The binder covered a surface built around an exposed β-strand of the target, an FkbM methyltransferase domain-containing protein from an unclassified Sulfolobus. The strand offered backbone hydrogen bonds and nonpolar side chains, and it ran into an acidic turn.

Target sequence: MVDSGYLIKHASSYDILLCEDDLCFHTLPYTSGNYLTIYEIFEIKTYDIEVSGVVIDIGAEIGDSSIYFAINGASKVIGLEVNPILAKIAIKNIETNGLNDKVIILPYAIGSIDSETTFGSTKVKQITFNTLVSIYNIKNIDLVKIDCEGCEYDIIPTLPFQIINKIIMEYHDYPQFIPTILTQAGFIVKYDKNKRIGILRAYKEKT

Starting 77-residue minibinder: DVSVSIAANANGDIADIQVVIKKDGRMRFFRILVRVSSDSVTPDSVREMIRRIKELAKKGDPTQSEVEKIIKEVLNQ

Modelled complex:
């Protein structure tokens, strides 16, 4: 357990290296959230789930969750991060940890149509989940991770459920209609009904 | 069992290196400020610091001066 009080963010600029053993992450200054997220993923194991095959990581941030999935069983990870600054950091972190052969980071939004949108004042590409699947010729997805602080309600109805084995999603204002959609699509859905913000897990029955 | 974590930041010619050594459920913290060239703090140099500090920590409880020596040698080589 790493005590966050001992890892001081100190910079007037742009690049802090956080390393534990062989894993290193470039982070932004003043982003205690990045450190806490790394700690939660790697030390607390927030995504304690077995993965194999293809993982789609929506809301990849600095690439920390994508790296986690790649070293914990995924054969391929496609991470999406709409913030172009974070996406560049994520790409650098994939390279820094020698994972370019397993992990691809795309600086795109996921949405209901293929289009152009903006993040702040920067133009960014938006693609549908089906376009993503088509471009990369994906036949089966072992896990879709969704942590995009609000976009989960727009994305879930668009998913090709028939090729997805598992979903982990952070919801930010109760799950709303999402458990109903996932149950109708054949998933077993687990979440804490009493939490406004929490994690929902969905998986299919074993045959 | 020993793990070592380092947060490294270079701002101009000063590197701020913070080290956490976790050994047998105990944590020890070190902070070193050192004058460096702007490009000496890299993933490879930080990995080398971790490797050397971890080797030292397996043999005993490193002192501030021992940790500082390792960091200065790695960054000034």
């Amino acid at each position: 357990m790493v005590d966050s009080g001992y890892l001081i963010k100190h910079a007037s600029s742009y690049d802090i290296l956080l390393c534990e053993d062989d894993l290193c992450f470039h982070t932004l200054p003043y982003t205690s959230g990045n450190y806490l997220t790394i700690y939660e993923i790697f030390e607390i194991k927030t995504y304690d789930i077995e993965v194999s095959g293809v993982v789609i990581d929506i809301g990849a941030e600095i690439g920390d969750s994508s790296i986690y999935f790649a070293i914990n069983g995924a054969s391929k990870v496609i991470g999406l991060e709409v913030n172009p600054i974070l996406a560049k950091i994520a790409i650098k972190n994939i390279e820094t940890n020698g994972l370019n052969d397993k992990v691809i980071i795309l600086p795109y939004a996921i949405g209901s149509i293929d289009s152009e949108t903006t993040f702040g004042s920067t133009k960014v590409k938006q693609i549908t989940f089906n376009t993503l699947v088509s471009i990369y010729n994906i036949k089966n997805i072992d896990l879709v991770k969704i942590d995009c602080e609000g976009c989960e309600y727009d994305i879930i109805p668009t998913l090709p459920f028939q090729i997805i084995n598992k979903i982990i999603m952070e919801y930010h204002d109760y799950p709303q209609f999402i458990p109903t959609i996932l149950t109708q699509a054949g998933f077993i859905v687990k979440y804490d009904k009493n939490k406004r913000i929490g994690i929902l897990r969905a998986y299919k029955e074993k045959t | 069992d020993v793990s070592v974590s380092i947060a490294a930041n270079a701002n101009g010619d000063i590197a701020d290196i913070q080290v956490v050594i976790k050994k047998d459920g105990r944590m020890r913290f070190f902070r070193i400020l050192v004058r460096v060239s702007s490009d000496s703090v890299t993933p490879d140099s930080v990995r080398e610091m971790i490797r050397r500090i971890k080797e030292l920590a397996k043999k005993g409880d490193p002192t501030q001066s021992e940790v500082e020596k390792i960091i200065k040698e790695v960054l000034n080589q």

All structures and binding effects here were computed and would need to be confirmed by experiment.

At the start, the binder's first strand paired with the target's, with binder V4, I6 and A8 making backbone hydrogen bonds to target D21, C19 and L17, respectively. From the binder's first helix, P43, V46, R47 and I50 packed against the target, and K54 formed a salt bridge with target D21.

Round 1 introduced V2R and S5I in the first strand, a pair predicted to be strongly beneficial. Neither valine nor arginine at position 2 made steady contact. Binder S5 had only grazed target C19 and E20, whereas I5 packed against E20, although binder V4 lost its bond to D21. Isoleucine's good fit to strands may have helped, but neither mutation was tested alone. This design became the current lead.

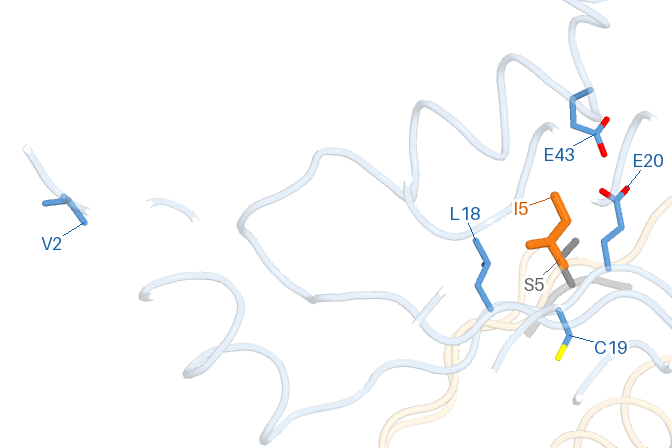
S5I beside target C19 and E20, with the old side chain gray, the new one orange and target residues blue. Throughout, dashed lines are the polar contacts of just the one model drawn; a bond that most other predictions lack is treated as absent in the text.

In round 2, I50V in the first helix was predicted to be deleterious. Isoleucine had packed on target C19 and E20, while valine rested against D21 instead. The shorter side chain probably could not fill the same space, and I50 stayed.

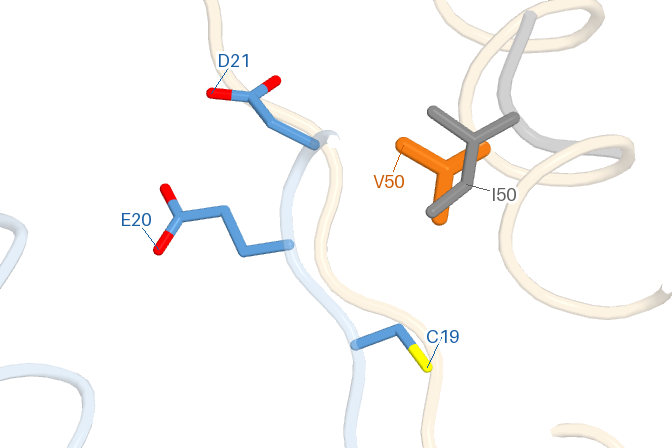
I50V near target C19, E20 and D21.

Round 3 combined A8S in the first strand with I50K. The prediction was strongly deleterious, with no reliable binding pose, and both were dropped. Binder A8 had bonded to the backbone of target L17, which serine could also do, so a charge in I50's packing site was a plausible but unproven cause.

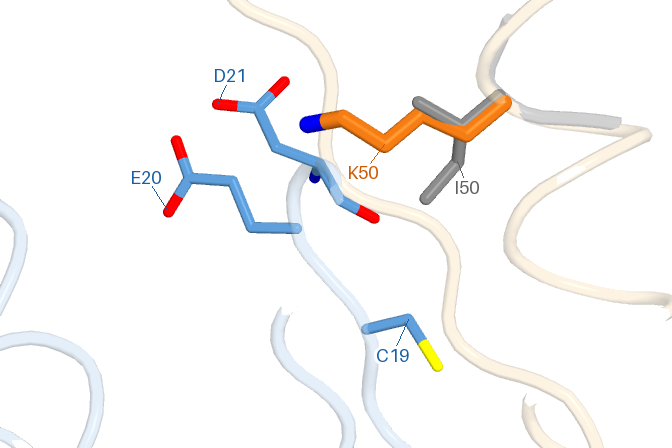
I50K laid onto the earlier pose, near target C19, E20 and D21.

S3V in the first strand and Q18D in the second, tried in round 4, were predicted to be beneficial and entered the current lead. Their own contacts were faint: V3, like the serine, brushed target E20, and D18 grazed target Y6, where glutamine had made no steady contact. However, the pose shifted, and binder I5 and A7 took over the backbone bonds to target C19 and L17. Binder V4 now packed on E20, and R2 formed salt bridges with target E20 and E43. The gain may have come from this realignment.

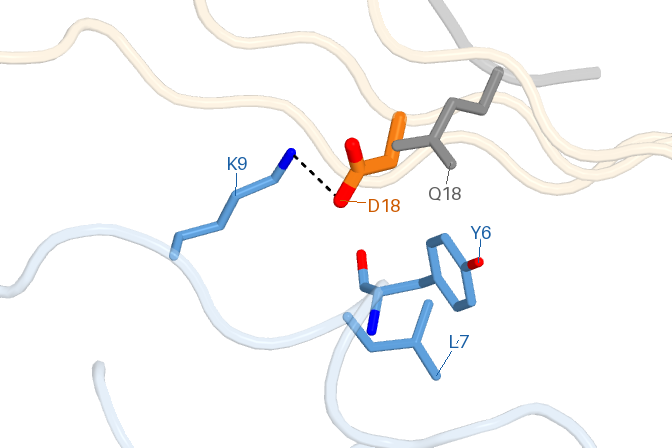
Q18D near target Y6, L7 and K9.

Round 5 placed I6D and A7W in the first strand, was predicted to be highly deleterious, and was discarded. Binder I6 had packed on target L18 and A7 had paired with L17, but the variant found no dependable pose. A charge against leucine or a bulky ring at the strand pairing could each have been responsible.

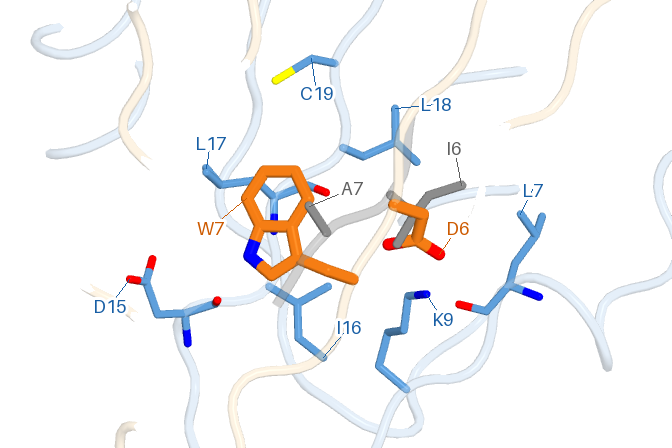
I6D and A7W laid onto the earlier pose, near target L17 and L18.

R31H, in the third strand, was predicted to be neutral in round 6 and was not kept. Arginine had only skimmed target H10, and histidine made no steady contact. Binder L33 gained packing on target V2, with no evident benefit.

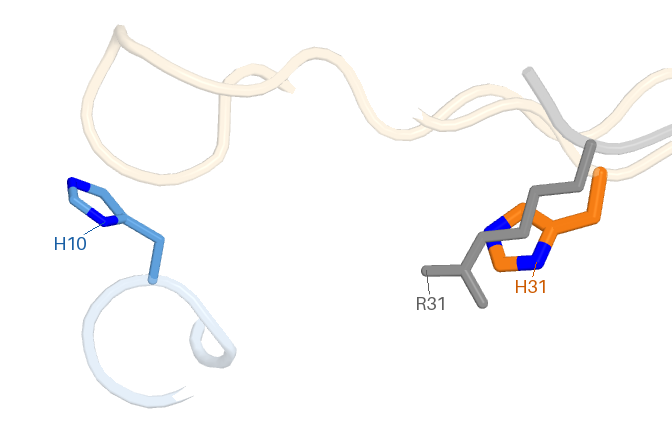
R31H near target H10.

For round 7, R2G and A7G in the first strand, the predicted effect was strongly deleterious, and neither was retained. No credible pose emerged. Glycine could not replace R2's salt bridges to target E20 and E43, and its flexibility may have loosened the pairing of position 7 with target L17.

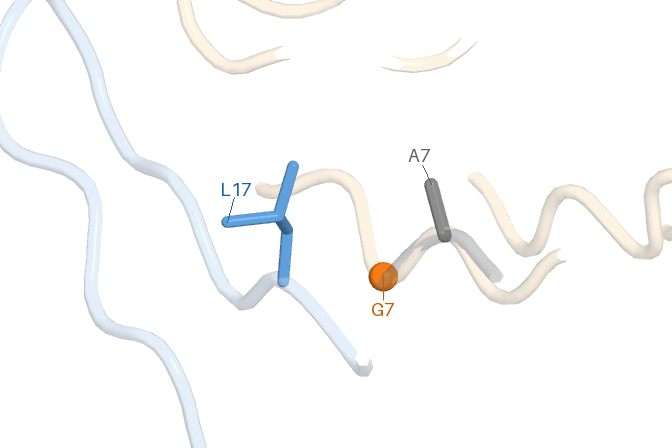
A7G laid onto the earlier pose, beside target L17.

Round 8 paired R2F with K54S in the first helix and was predicted to be severely deleterious, leaving the current lead unchanged. The pose was again uncertain. Together the mutations removed the positive charges facing target E20, E43 and D21, a likely cost on this acidic patch.

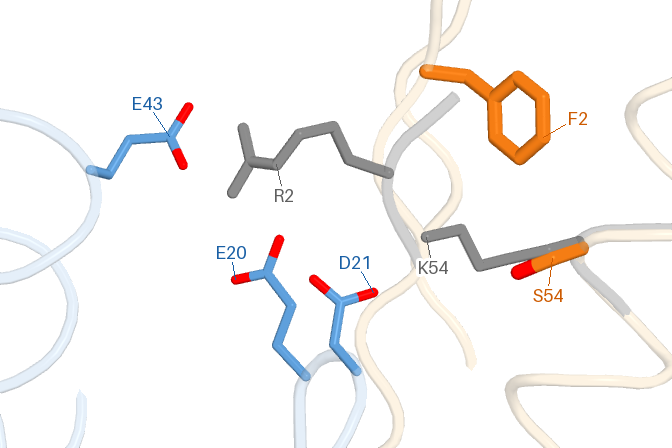
R2F and K54S laid onto the earlier pose, near target E20, D21 and E43.

In round 9, N11P in the loop after the first strand was predicted to be beneficial and was carried forward. Asparagine had lightly touched target S12, whereas proline packed on target Y14. Proline sits well against aromatic rings and may also have stiffened the loop. The gain came despite binder R31 approaching the like-charged target K9.

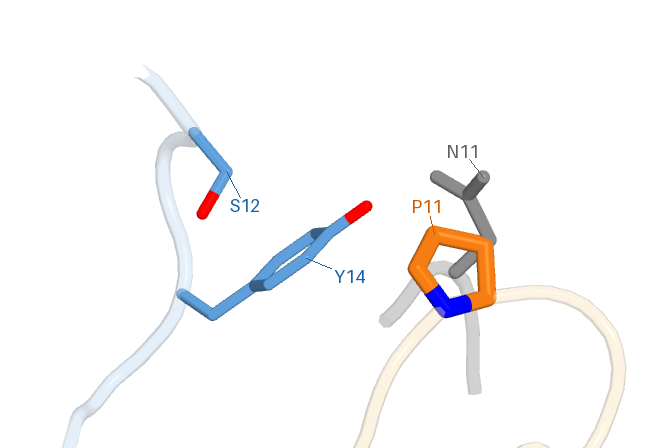
N11P near target S12 and Y14.

The first-strand mutations of round 10, I5V and N9L, were predicted to be deleterious and were set aside. Position 5 kept its backbone bond to target C19, and L9, like the asparagine, only grazed target Y14, now also brushing D15. Binder V46 even gained packing on target L17, so the contacts did not explain the decline.

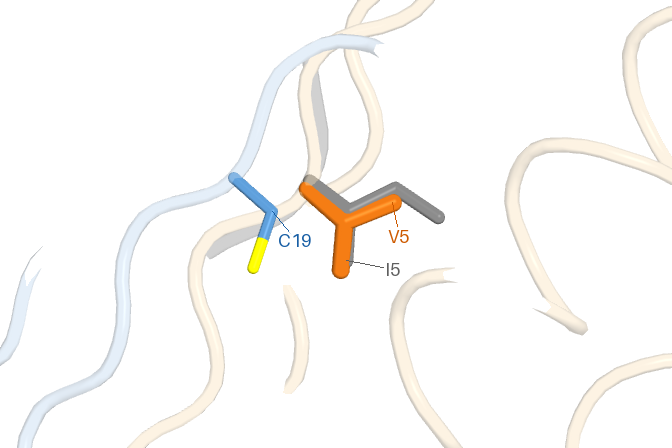
I5V beside target C19.

A neutral outcome was predicted for round 11, which made N9W and A10S in the same strand. Replacing the lightly engaged asparagine, tryptophan packed on target D15, I16 and L17, with a backbone bond to D15. Position 10 traded packing on target Y14 for a hydrogen bond to the backbone of S13, and the pose shifted. Gains and losses may have cancelled, and the current lead stood.

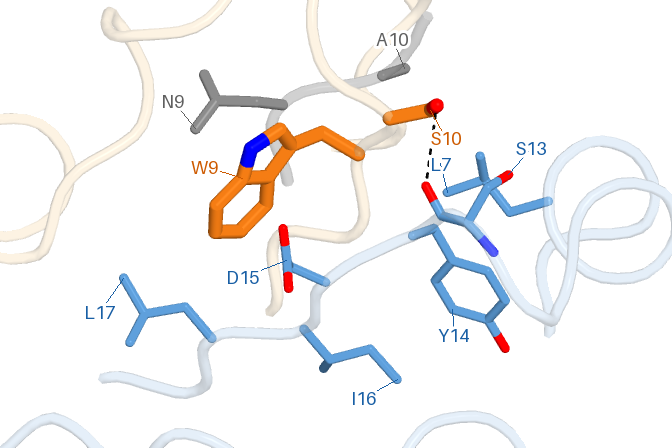
N9W and A10S along target residues S13 to L17.

Round 12 tried I5M in the first strand and V41M in a loop, together predicted to be strongly deleterious and not adopted. The backbone bond from position 5 to target C19 survived, but position 41 lost its faint touch on target L17, and binder I50 moved from E20 to D21. These modest changes hardly accounted for so large a drop.

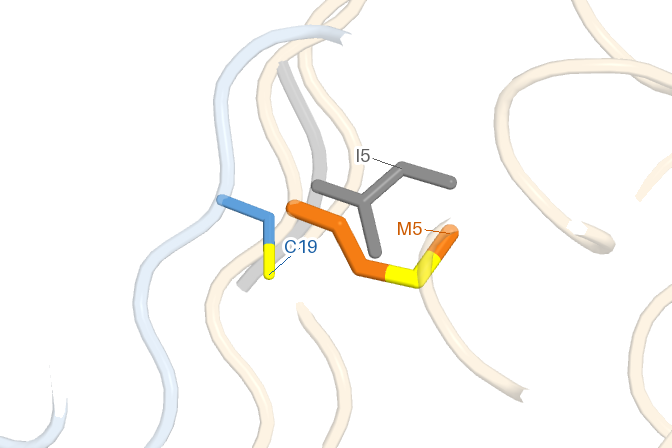
I5M beside target C19.

In round 13, R2V alone was predicted to be strongly deleterious, so arginine remained. Valine made no steady contact, and the salt bridges to target E20 and E43 vanished. The pose shifted, with binder I6 replacing I5 as the partner of target C19 and leaving L18. This suggested that R2 held the strand in register.

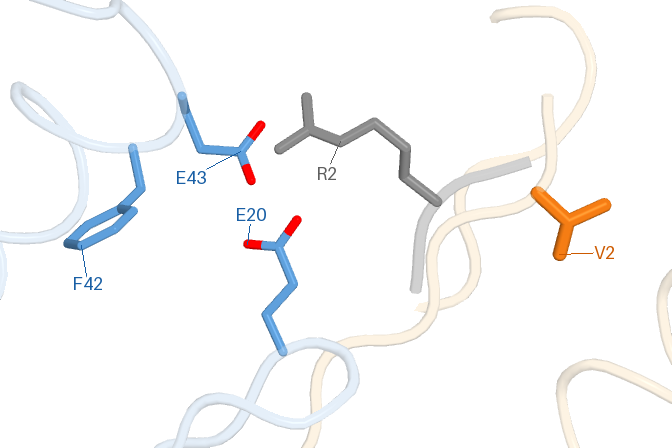
R2V near target E20, F42 and E43.

Round 14 brought F29W in the third strand and I50T in the first helix, and was predicted to be deleterious. Neither aromatic residue at position 29 made steady contact. Threonine, like valine earlier, left target C19 and E20 for D21, again suggesting that a short side chain fitted poorly. Both mutations were dropped.

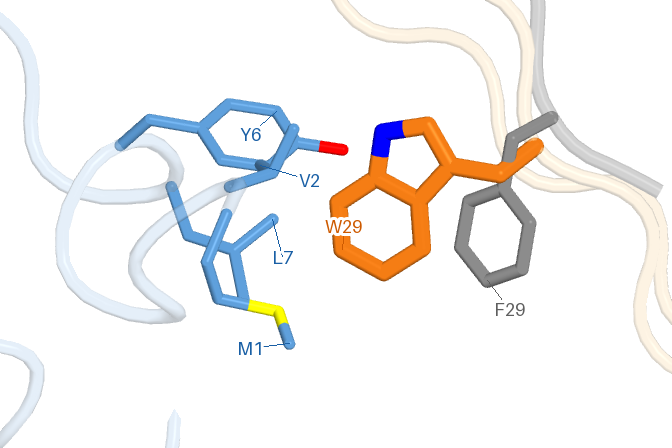
F29W with target M1, V2, Y6 and L7.

A7I in the first strand and F29S in the third, in round 15, were predicted to be markedly deleterious and went no further. Position 7 kept its backbone bond to target L17, position 29 still made no steady contact, and new contacts appeared elsewhere. The interface offered no clear explanation, though losing phenylalanine might have disturbed the binder's own fold.

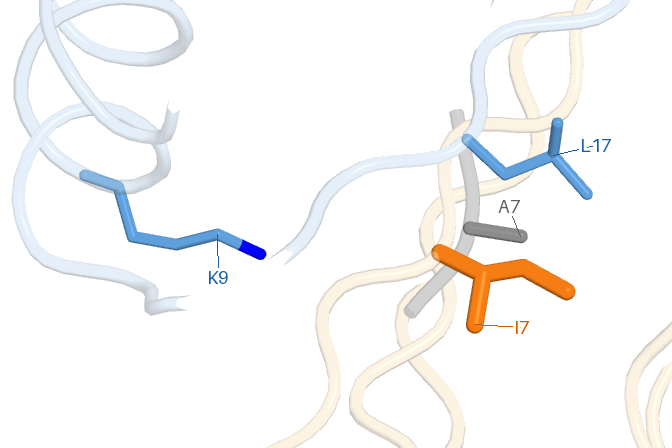
A7I near target K9 and L17.

Round 16 tested R2Y, predicted to be strongly deleterious and not retained. Tyrosine made no steady contact in place of the salt bridges to target E20 and E43. The pose shifted, breaking the bond between binder I5 and target C19. Since a large side chain failed as a small one had, charge was probably what mattered.

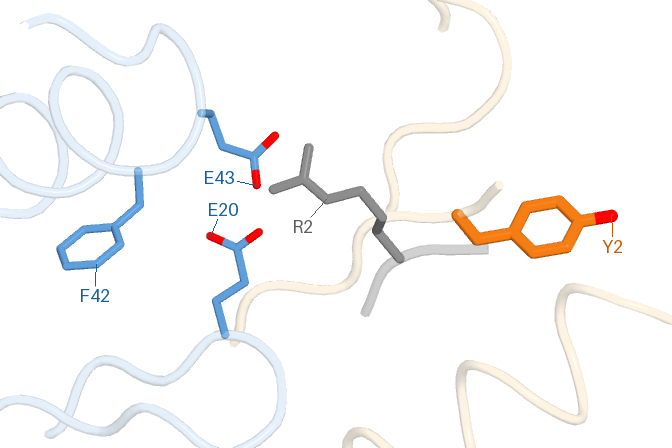
R2Y near target E20, F42 and E43.

The best design overall came from round 9 and carried V2R, S3V, S5I, N11P and Q18D. It was predicted to bind far better than the starting design, with a confidently modelled interface.

Final sequence: DRVVIIAANAPGDIADIDVVIKKDGRMRFFRILVRVSSDSVTPDSVREMIRRIKELAKKGDPTQSEVEKIIKEVLNQ

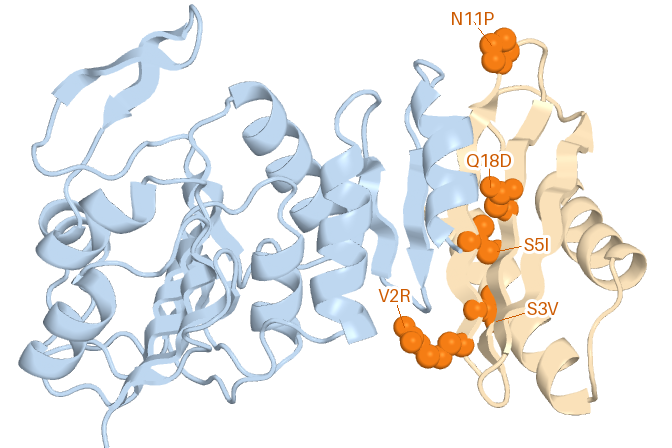
The final complex, with the target pale blue, the binder pale orange and side chains that differ from the start as orange spheres.

For this target, the predictions favored a binder strand pairing with target C19 and L17 through I5 and A7, with nonpolar V4 and I6 packing on target L18 and proline at position 11 against target Y14. From the helix, P43, V46 and a full-length I50 covered target L17, C24 and C19, while R47 bonded to the backbone of target D22 and T96.

Complementary charges surrounded this core. Arginine at binder position 2, facing target E20 and E43, had the clearest support. In the final model, binder K22 also met E43, K54 met D21, and D16 and D18 met target K9. The predictions argued against an uncharged residue at position 2 or a shorter one at 50. More tentatively, since these came only in paired mutations, they disfavored charge at positions 6 and 50 and replacing I5 or A7.